Side-chain swaps in a nanobody against an XRE family transcriptional regulator

The surface this nanobody covers is mostly helical. One helix of the target, an XRE family transcriptional regulator from Pseudomonadota, presents a strip of hydrophobic side chains mixed with arginine, histidine and asparagine. The end of another helix, neighbouring loops and the C-terminal tail make up the rest. All structures and binding effects described here come from computational prediction, and none has been measured.

Target sequence: MNLPPDQPPPAKLKLTPEERRARQADRLTTIRLRMAIGHELNARSITTPAAIGEALGMPAAEATSLLTRRQWREGDVARLKAAAARLGLQVPPMAGVEVHLRPD

Starting nanobody: DVQLVESGGGLVQAGGSLRLSCAASGFTGDSLFEYWGRQAPGKGREWVSDIDSDSGVTYYASSVKGRFTISRDNAKNTLYLQMNNLKPEDTALYYCVKLFLSGGTLKRVWGQGTQVTVSS

The predicted pose of the binder on its target:
């Protein structure tokens, strides 16, 4: 019943099941790291693009892109882990989490 | 100009339930994430639960996991906290927070909060 697509499929439709599961696990990990980093930057009043870049150890545009990127990219987990380590953060568990973050 | 308004608090007996709402007015765009915090009298602020607006992935403080559920209605721009099996130690001012980047600047907006009081 479905017609074949005339346009290239989204990149995620070309993946093997194993690759899809791995990217989904990476995406969950990046969400957790991004939330922890955001909370810590806010708690330290690190808010400007330049200050965020310095705190995360990368250029300002790269830092803000990394914090807001929603699609999977290879290497993002490693970059976020390095940024979290620079801030002294404990990496939260992957799922069903018991994370206690302070809002201030 | 972004405002958050919490509602749904009140007095409830232990074991009871309440549903909190956090309505956003003004433009909020894409958030990094939204969360509920609480502050008991004479105590520091405590993070309760986060939700990622895009994926809907949720996180809970260990003290509330299994009893509280965070959710979001994107059409209404409203964040919810369903609180079940409430305990006296849940008594606090509950507030919502949006954390977002605007022009690369990290911004945080807070509501005034809604009081939850759990009697034994």
């Amino acid at each position: 019943m479905n017609l074949p697509p005339d346009q290239p499929p989204p990149a995620k439709l070309k993946l093997t099941p194993e690759e899809r599961r791995a990217r989904q696990a990476d995406r969950l990990t990046t969400i957790r790291l991004r939330m922890a980093i955001g909370h810590e930057l806010n708690a330290r009043s690190i808010t400007t693009p330049a200050a965020i870049g310095e705190a995360l150890g990368m250029p300002a545009a790269e830092a803000t892109s990394l914090l807001t990127r929603r699609q999977w990219r290879e290497g993002d987990v490693a970059r976020l882990k390095a940024a979290a380590a620079r801030l002294g953060l404990q990496v939260p568990p992957m799922a069903g989490v018991e994370v206690h973050l302070r809002p201030d | 100009d972004v405002q958050l308004v919490e509602s749904g608090g009140g007095l409830v007996q232990a074991g009871g339930s309440l549903r909190l709402s956090c309505a956003a007015s003004g433009f909020t765009g894409d958030s990094l994430f939204e969360y509920w915090g609480r502050q008991a009298p004479g105590k520091g602020r405590e993070w309760v639960s986060d939700i990622d607006s895009d994926s809907g992935v949720t996180y809970y403080a260990s003290s509330v996991k299994g009893r509280f559920t965070i959710s979001r209605d994107n059409a209404k721009n409203t964040l919810y906290l369903q609180m079940n099996n409430l305990k006296p130690e849940d008594t606090a001012l509950y507030y919502c927070v949006k954390l977002f980047l605007s022009g690369g600047t990290l911004k945080r907006v807070w509501g005034q909060g809604t009081q939850v009081t759990v009697s034994s």

Numbering runs sequentially along each chain, with no antibody scheme. In the starting model, F33 of the binder's CDR1 loop lies against target M35, G38 and H39. In CDR2, D50 hydrogen-bonds to target H39, while D52 and D54 form salt bridges with target R70. CDR3 covers target L41, N42, T47 and T68, and the framework meets the tail. Each mutant is built from and compared with the parent sequence, meaning the best design up to that point. Swaps always refer to the binder.

In silico, the F33Y mutant's affinity declines relative to the parent sequence. The phenylalanine rests on target M35, G38 and H39, where the glycine lets a ring come close to the helix. The tyrosine version cannot be placed reliably, but a reasonable inference is that this spot has little room for an extra hydroxyl, or no partner for it. F33 stays.

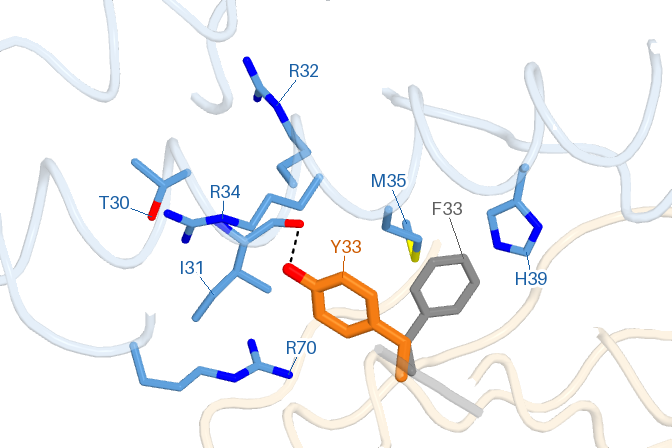
F33Y, with the old side chain in gray, the new one in orange and target residues, including R34, M35 and H39, in blue. The close-ups each come from a single predicted structure, whose polar contacts are dashed; the description keeps to bonds found in a majority of the models.

Following F33S+G104S+R108Q, predicted affinity for the target decreases sharply. The swaps remove the ring from the target's M35 patch, add a side chain where glycine just grazes the target, and replace an arginine that hydrogen-bonds to target N42. No dependable binding geometry emerges, and the blame cannot be divided among the three.

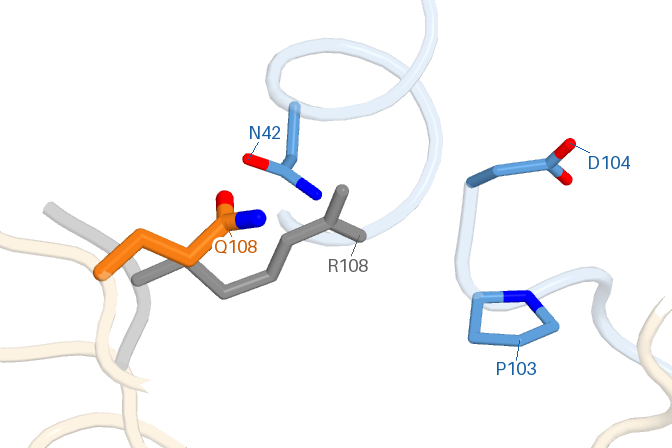
R108Q, overlaid on the parent's pose, with target N42, P103 and D104.

S31E is predicted to be a large loss for binding. In the parent, S31 hydrogen-bonds to target R70 through its backbone. A glutamate near an arginine looks attractive on paper, but a backbone contact does not mean the side chain points the same way. The mutant's placement is uncertain, so the contacts leave this loss unexplained.

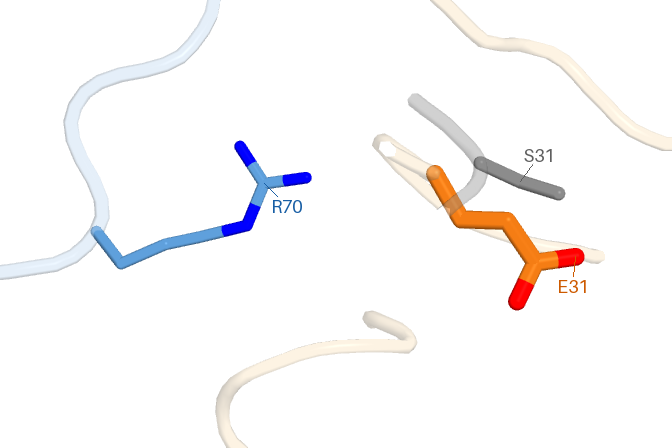
S31E shown with target R70.

The computed binding call for D54R is a gain. The aspartate makes a salt bridge with target R70, whereas the arginine lies against R70 and hydrogen-bonds to the backbone of target T68. The nanobody also shifts: binder D30 picks up a salt bridge with R70, while binder S31 and D52 lose their hydrogen bond and salt bridge to it.

Charge alone would argue against this swap. The benefit may come from arginine's long reach, from the new seating or from both. D54R is carried into the parent sequence.

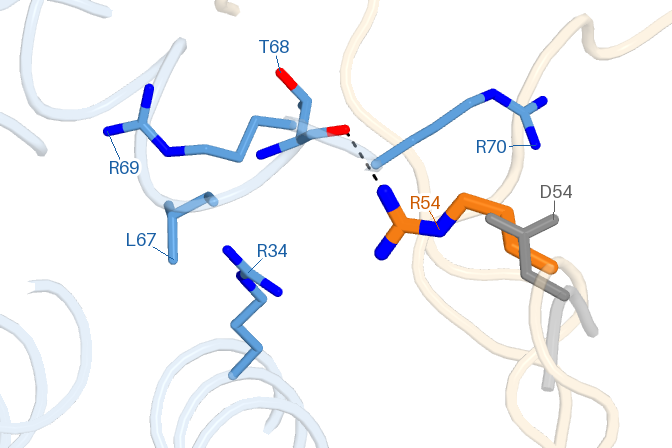
D54R with target R34, L67, T68, R69 and R70.

With D50T, the modelled association with the target seems to deteriorate badly. D50 touches target M35 and hydrogen-bonds to target H39, and the threonine mutant has no well-defined bound position. Threonine branches right next to the backbone and may lack the reach to engage both residues, so the aspartate stays.

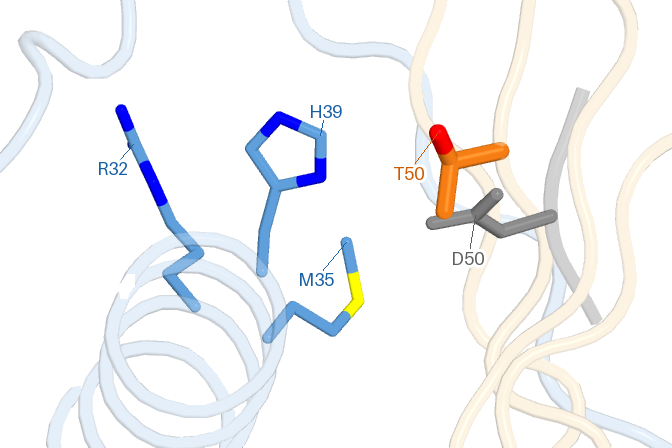
D50T with target R32, M35 and H39.

In silico, the affinity of F33M+Y59E+L106E falls far below that of the parent sequence. Three packing residues change together: F33 on the central helix, Y59 on target R32, M35 and M94, and L106 on target L41, N42 and T47. Burying carboxylates is costly, which could account for the loss, but there is no trustworthy model of the complex and no swap is isolated.

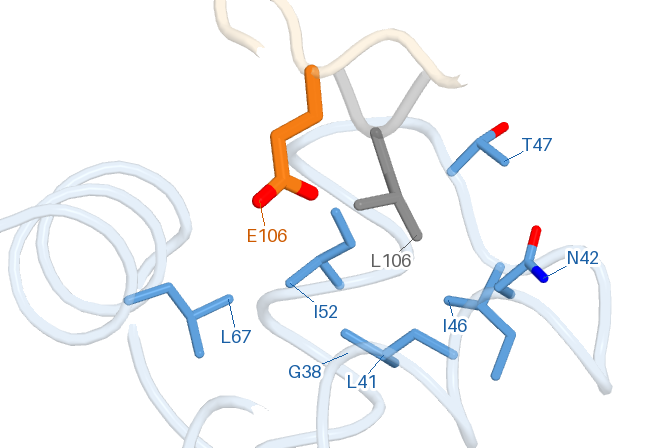
L106E, overlaid on the parent's pose, among target residues including L41, N42, T47 and I52.

Following D50H, predicted affinity decreases against the parent sequence. The histidine keeps contact with target M35 and adds target I31, but the hydrogen bond to target H39 disappears. The binder shifts too, so that its F33 leaves target G38 and H39 and its R108 stops hydrogen-bonding to target N42. Fitting the ring in seems to cost more elsewhere than it earns locally.

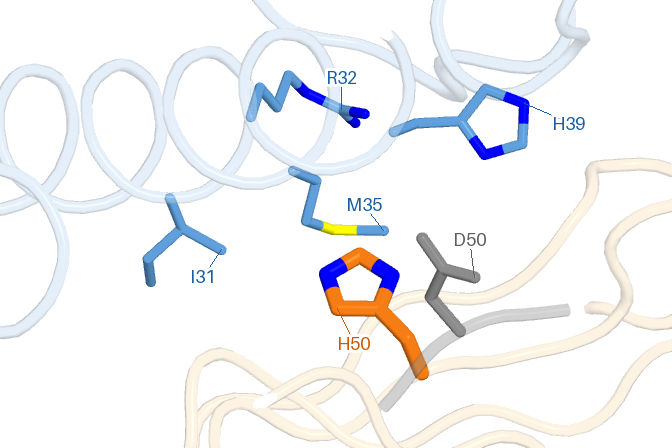
D50H with target I31, R32, M35 and H39.

L32K is a large computed loss for binding. In the current parent this leucine leans on target L67, and with lysine the prediction finds no convincing complex. A positive charge may be unwelcome beside that hydrophobic residue, on a target already rich in arginine. This does not establish that leucine itself is needed.

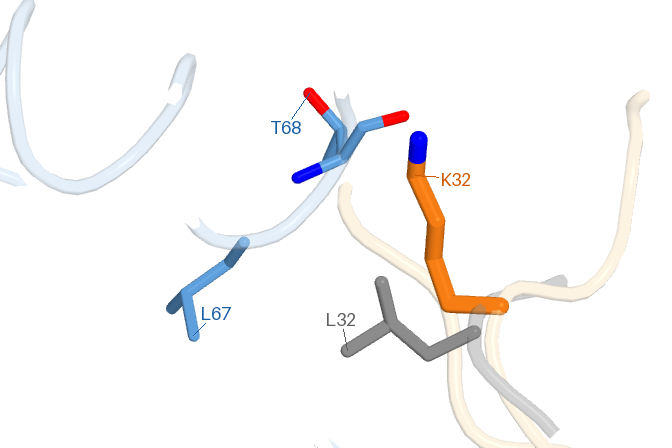
L32K, overlaid on the parent's pose, with target L67 and T68.

The predicted binding call for D50Q+R54E+L101S is a heavy loss. The replaced side chains supply hydrogen bonds to target H39 and the T68 backbone, along with packing against target T64, L67 and T68. Where the new ones would sit is unresolved, and any of the three could be responsible.

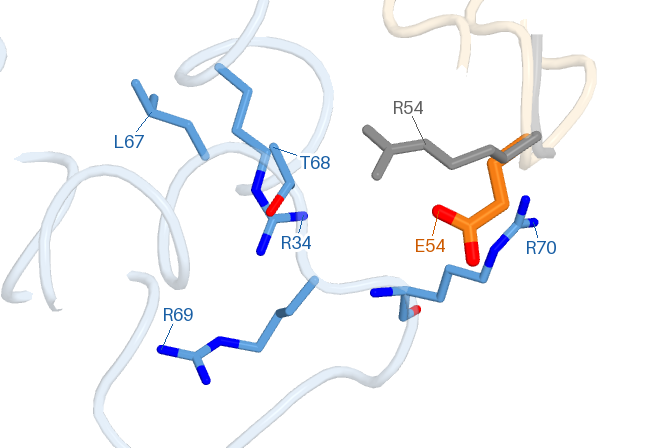
R54E from D50Q+R54E+L101S, overlaid on the parent's pose, with target R34 and L67 through R70.

With R54E+G104D+R108K, the modelled association seems to weaken greatly. Glutamate cannot donate the hydrogen bond that R54 gives the target's T68 backbone, aspartate puts charge where there was only glycine, and lysine may not reproduce the bond from R108 to target N42. These are only possibilities, since the bound arrangement is uncertain. R54E has now appeared in two weaker mutants, but in neither by itself.

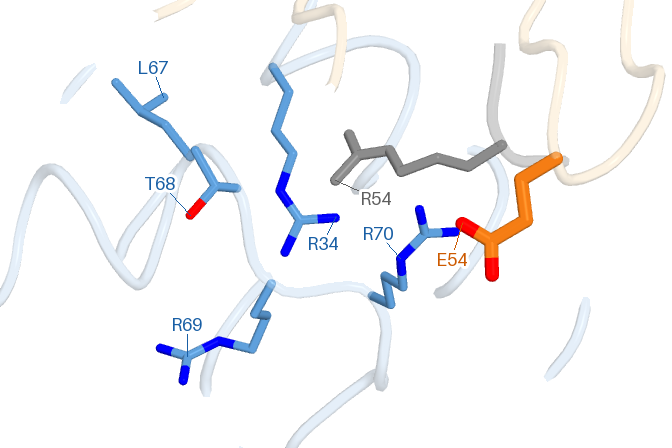
R54E from R54E+G104D+R108K, overlaid on the parent's pose, with target R34 and L67 through R70.

In silico, the L106Y mutant's affinity drops steeply relative to the parent sequence. L106 nestles against target L41, N42 and T47, and its backbone hydrogen-bonds to that of T47. The tyrosine mutant yields no reliable fit. Backbone pairing needs a close approach, so a longer, rigid side chain could spoil the packing and the hydrogen bond together.

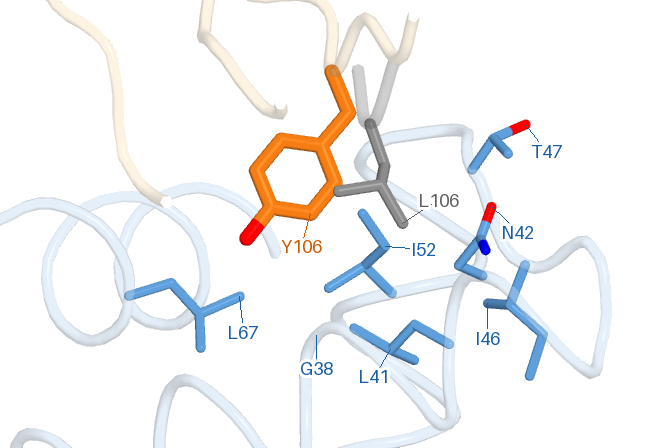
L106Y, overlaid on the parent's pose, among target residues including L41, N42, I46 and T47.

Following L101N, computed affinity for the target decreases by a wide margin. The binder's L101 covers target T64, L67 and T68, and the asparagine version cannot be positioned with any certainty. The two side chains are similar in size, which suggests that hydrophobic character is what matters here. An amide would have to shed water for little return.

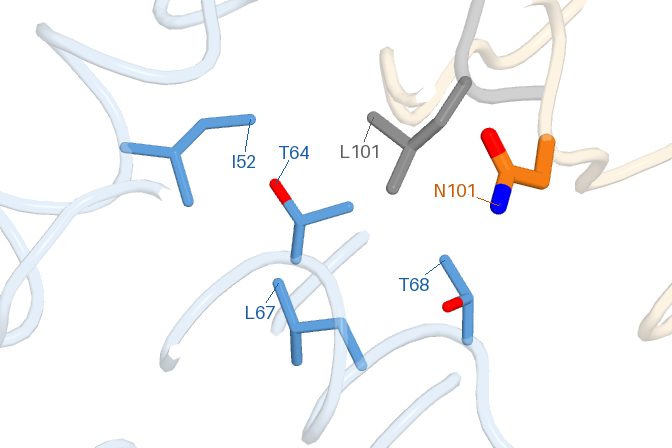
L101N with target I52, T64, L67 and T68.

D50F is expected to be a major loss for binding. It gives up the hydrogen bond to target H39, and no clear binding mode takes the place of the old one. Taken with D50H, it suggests that a rigid ring fits poorly beside target M35 and H39, whether that ring is polar or not.

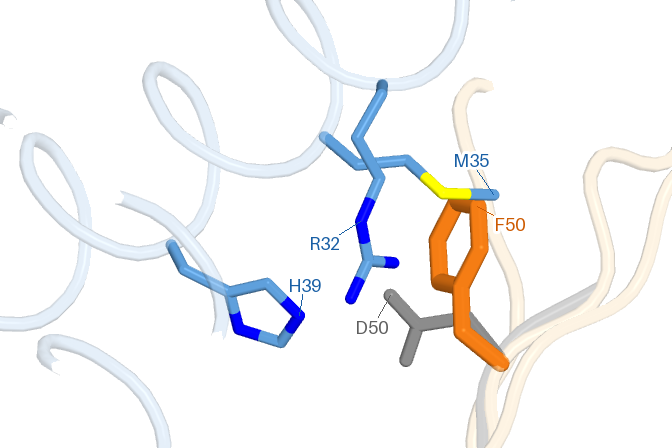
D50F, overlaid on the parent's pose, with target R32, M35 and H39.

The modelled binding call for G104T is a large loss. G104 only brushes target T47, T48, P49, I52 and T64, so it can look like a vacancy waiting to be filled. Yet threonine leaves the complex poorly defined. The space may be too tight, or CDR3 may need a backbone turn that glycine makes most easily.

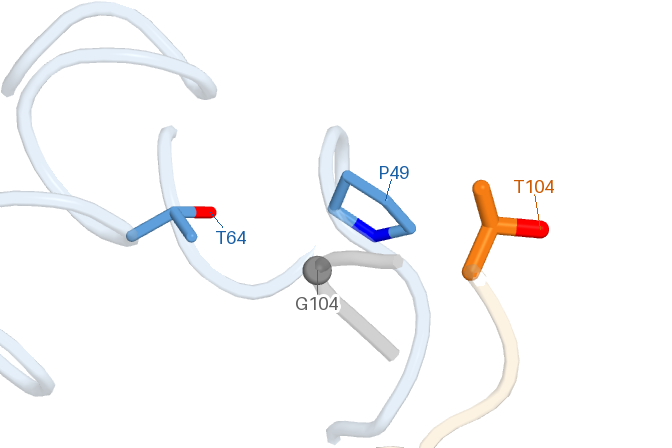
G104T, overlaid on the parent's pose, with target P49 and T64.

With L99Y, the predicted association seems to deteriorate severely. L99 sits against target G38 and N42, close to the helix backbone, and the tyrosine mutant has no credible docked position. As with L106Y, the likely trouble is a large ring in a space that suits leucine. The parent still carries only D54R.

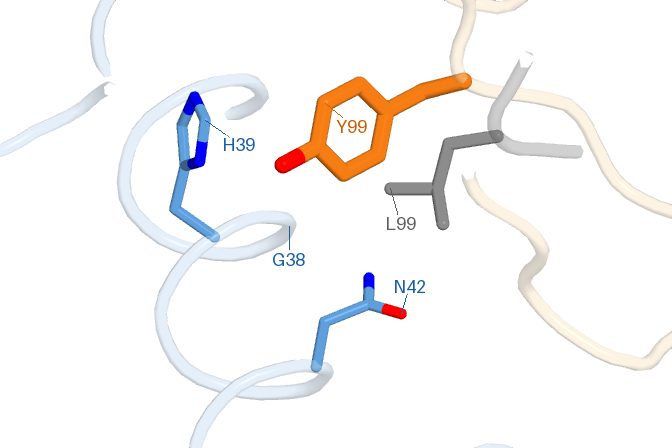
L99Y with target G38, H39 and N42.

In silico, the D30Q mutant's affinity is about on par with the parent sequence. The salt bridge to target R70 gives way to glutamine packing against target T68. As the binder shifts, its Y59 gains contact with target V97 and its L101 loses contact with target L67. The changes appear to cancel, suggesting that this salt bridge is replaceable. With no clear gain, D30 is kept.

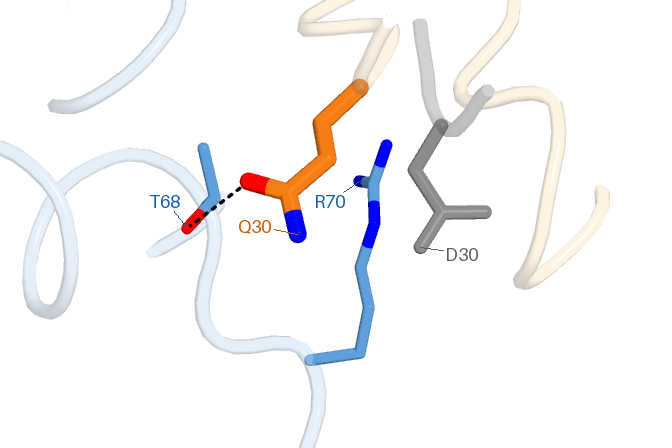
D30Q with target T68 and R70.

Following L32S+D50M+Y59I, predicted affinity increases over the parent sequence. M50 lies against target M35 and H39, replacing the aspartate's hydrogen bond with packing. I59 keeps the tyrosine's contacts with target R32 and M35 but drops M94, and S32 has no lasting contact where leucine touched target L67. Elsewhere, binder R54 comes close to the like charge of target R70, and binder L99 and R108 lose packing against target G38 and N42, respectively.

The gain belongs to the three swaps as a set, and all enter the parent sequence. Since the binder can do without L32 here, the trouble with L32K probably lies more in the lysine than in the missing leucine.

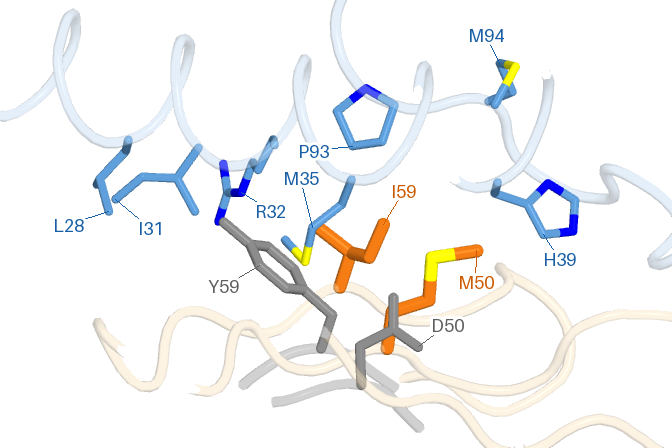
Y59I and D50M among target residues including R32, M35, H39 and M94.

M50D is a large predicted loss for binding. The restored aspartate touches target M35 but no longer engages H39, and the return of packing between binder R108 and target N42 does not make up for it. This reversion isolates position 50 and shows that methionine matters alongside S32 and I59. A flexible, unbranched hydrophobic chain can plausibly drape over both target residues in a way that short threonine and the rigid rings cannot. M50 stays.

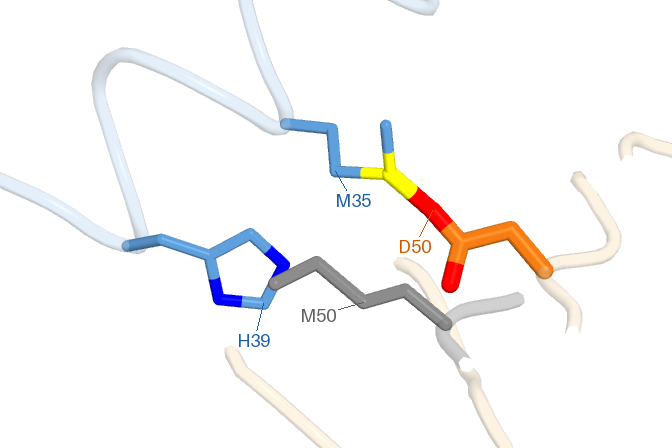
M50D with target M35 and H39.

The computed binding call for L101F is a gain. Phenylalanine contacts target L67 and T68, just as the leucine does, and the gain comes even though binder R54 loses its hydrogen bond to the T68 backbone. The ring probably covers the same patch more fully, a reading that also fits the loss with polar asparagine. L101F is kept.

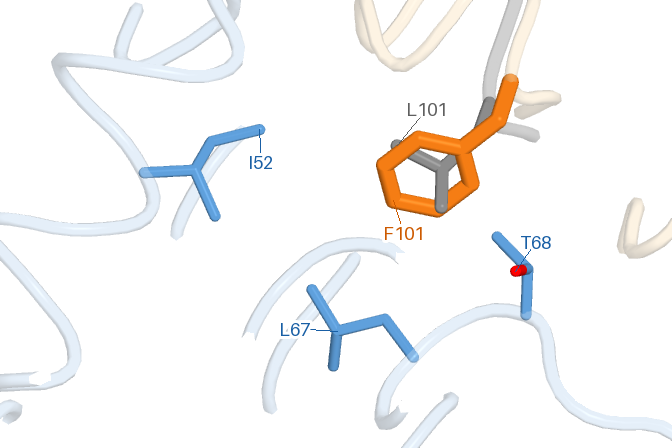
L101F with target I52, L67 and T68.

The best design overall is therefore L32S+D50M+D54R+Y59I+L101F. It is predicted to bind far better than the starting nanobody, and its interface is modelled with confidence.

Final nanobody: DVQLVESGGGLVQAGGSLRLSCAASGFTGDSSFEYWGRQAPGKGREWVSMIDSRSGVTIYASSVKGRFTISRDNAKNTLYLQMNNLKPEDTALYYCVKLFFSGGTLKRVWGQGTQVTVSS

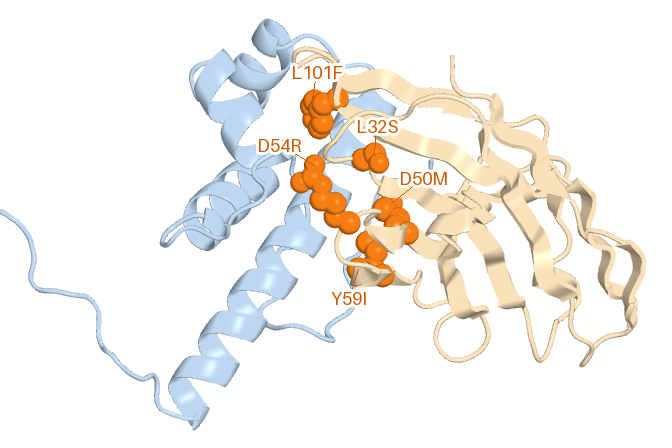
The whole final complex, with the target in pale blue, the binder in pale orange and the side chains that differ from the start as orange spheres.

What the predictions favor on this target is closely fitted, mostly hydrophobic packing. At the centre, that means phenylalanine at binder position 33 and methionine at 50, both against target M35 and H39, with isoleucine acceptable at 59. In CDR3 they favor phenylalanine at 101 over target L67 and T68, glycine at 104, and leucines at 99 and 106 near target N42, with the backbone of 106 paired to target T47. Beside target R70, arginine does better than aspartate at binder position 54, although its hydrogen bond is absent from the final model, and the salt bridge from binder D30 looks optional.

The predictions argue against tyrosine at binder positions 33, 99 and 106, rings or short polar side chains at 50, polar residues at 101, added bulk at 104, glutamate at 31 and lysine at 32. On this surface, matching a side chain's shape and polarity to its spot appears to be a better guide than pairing opposite charges.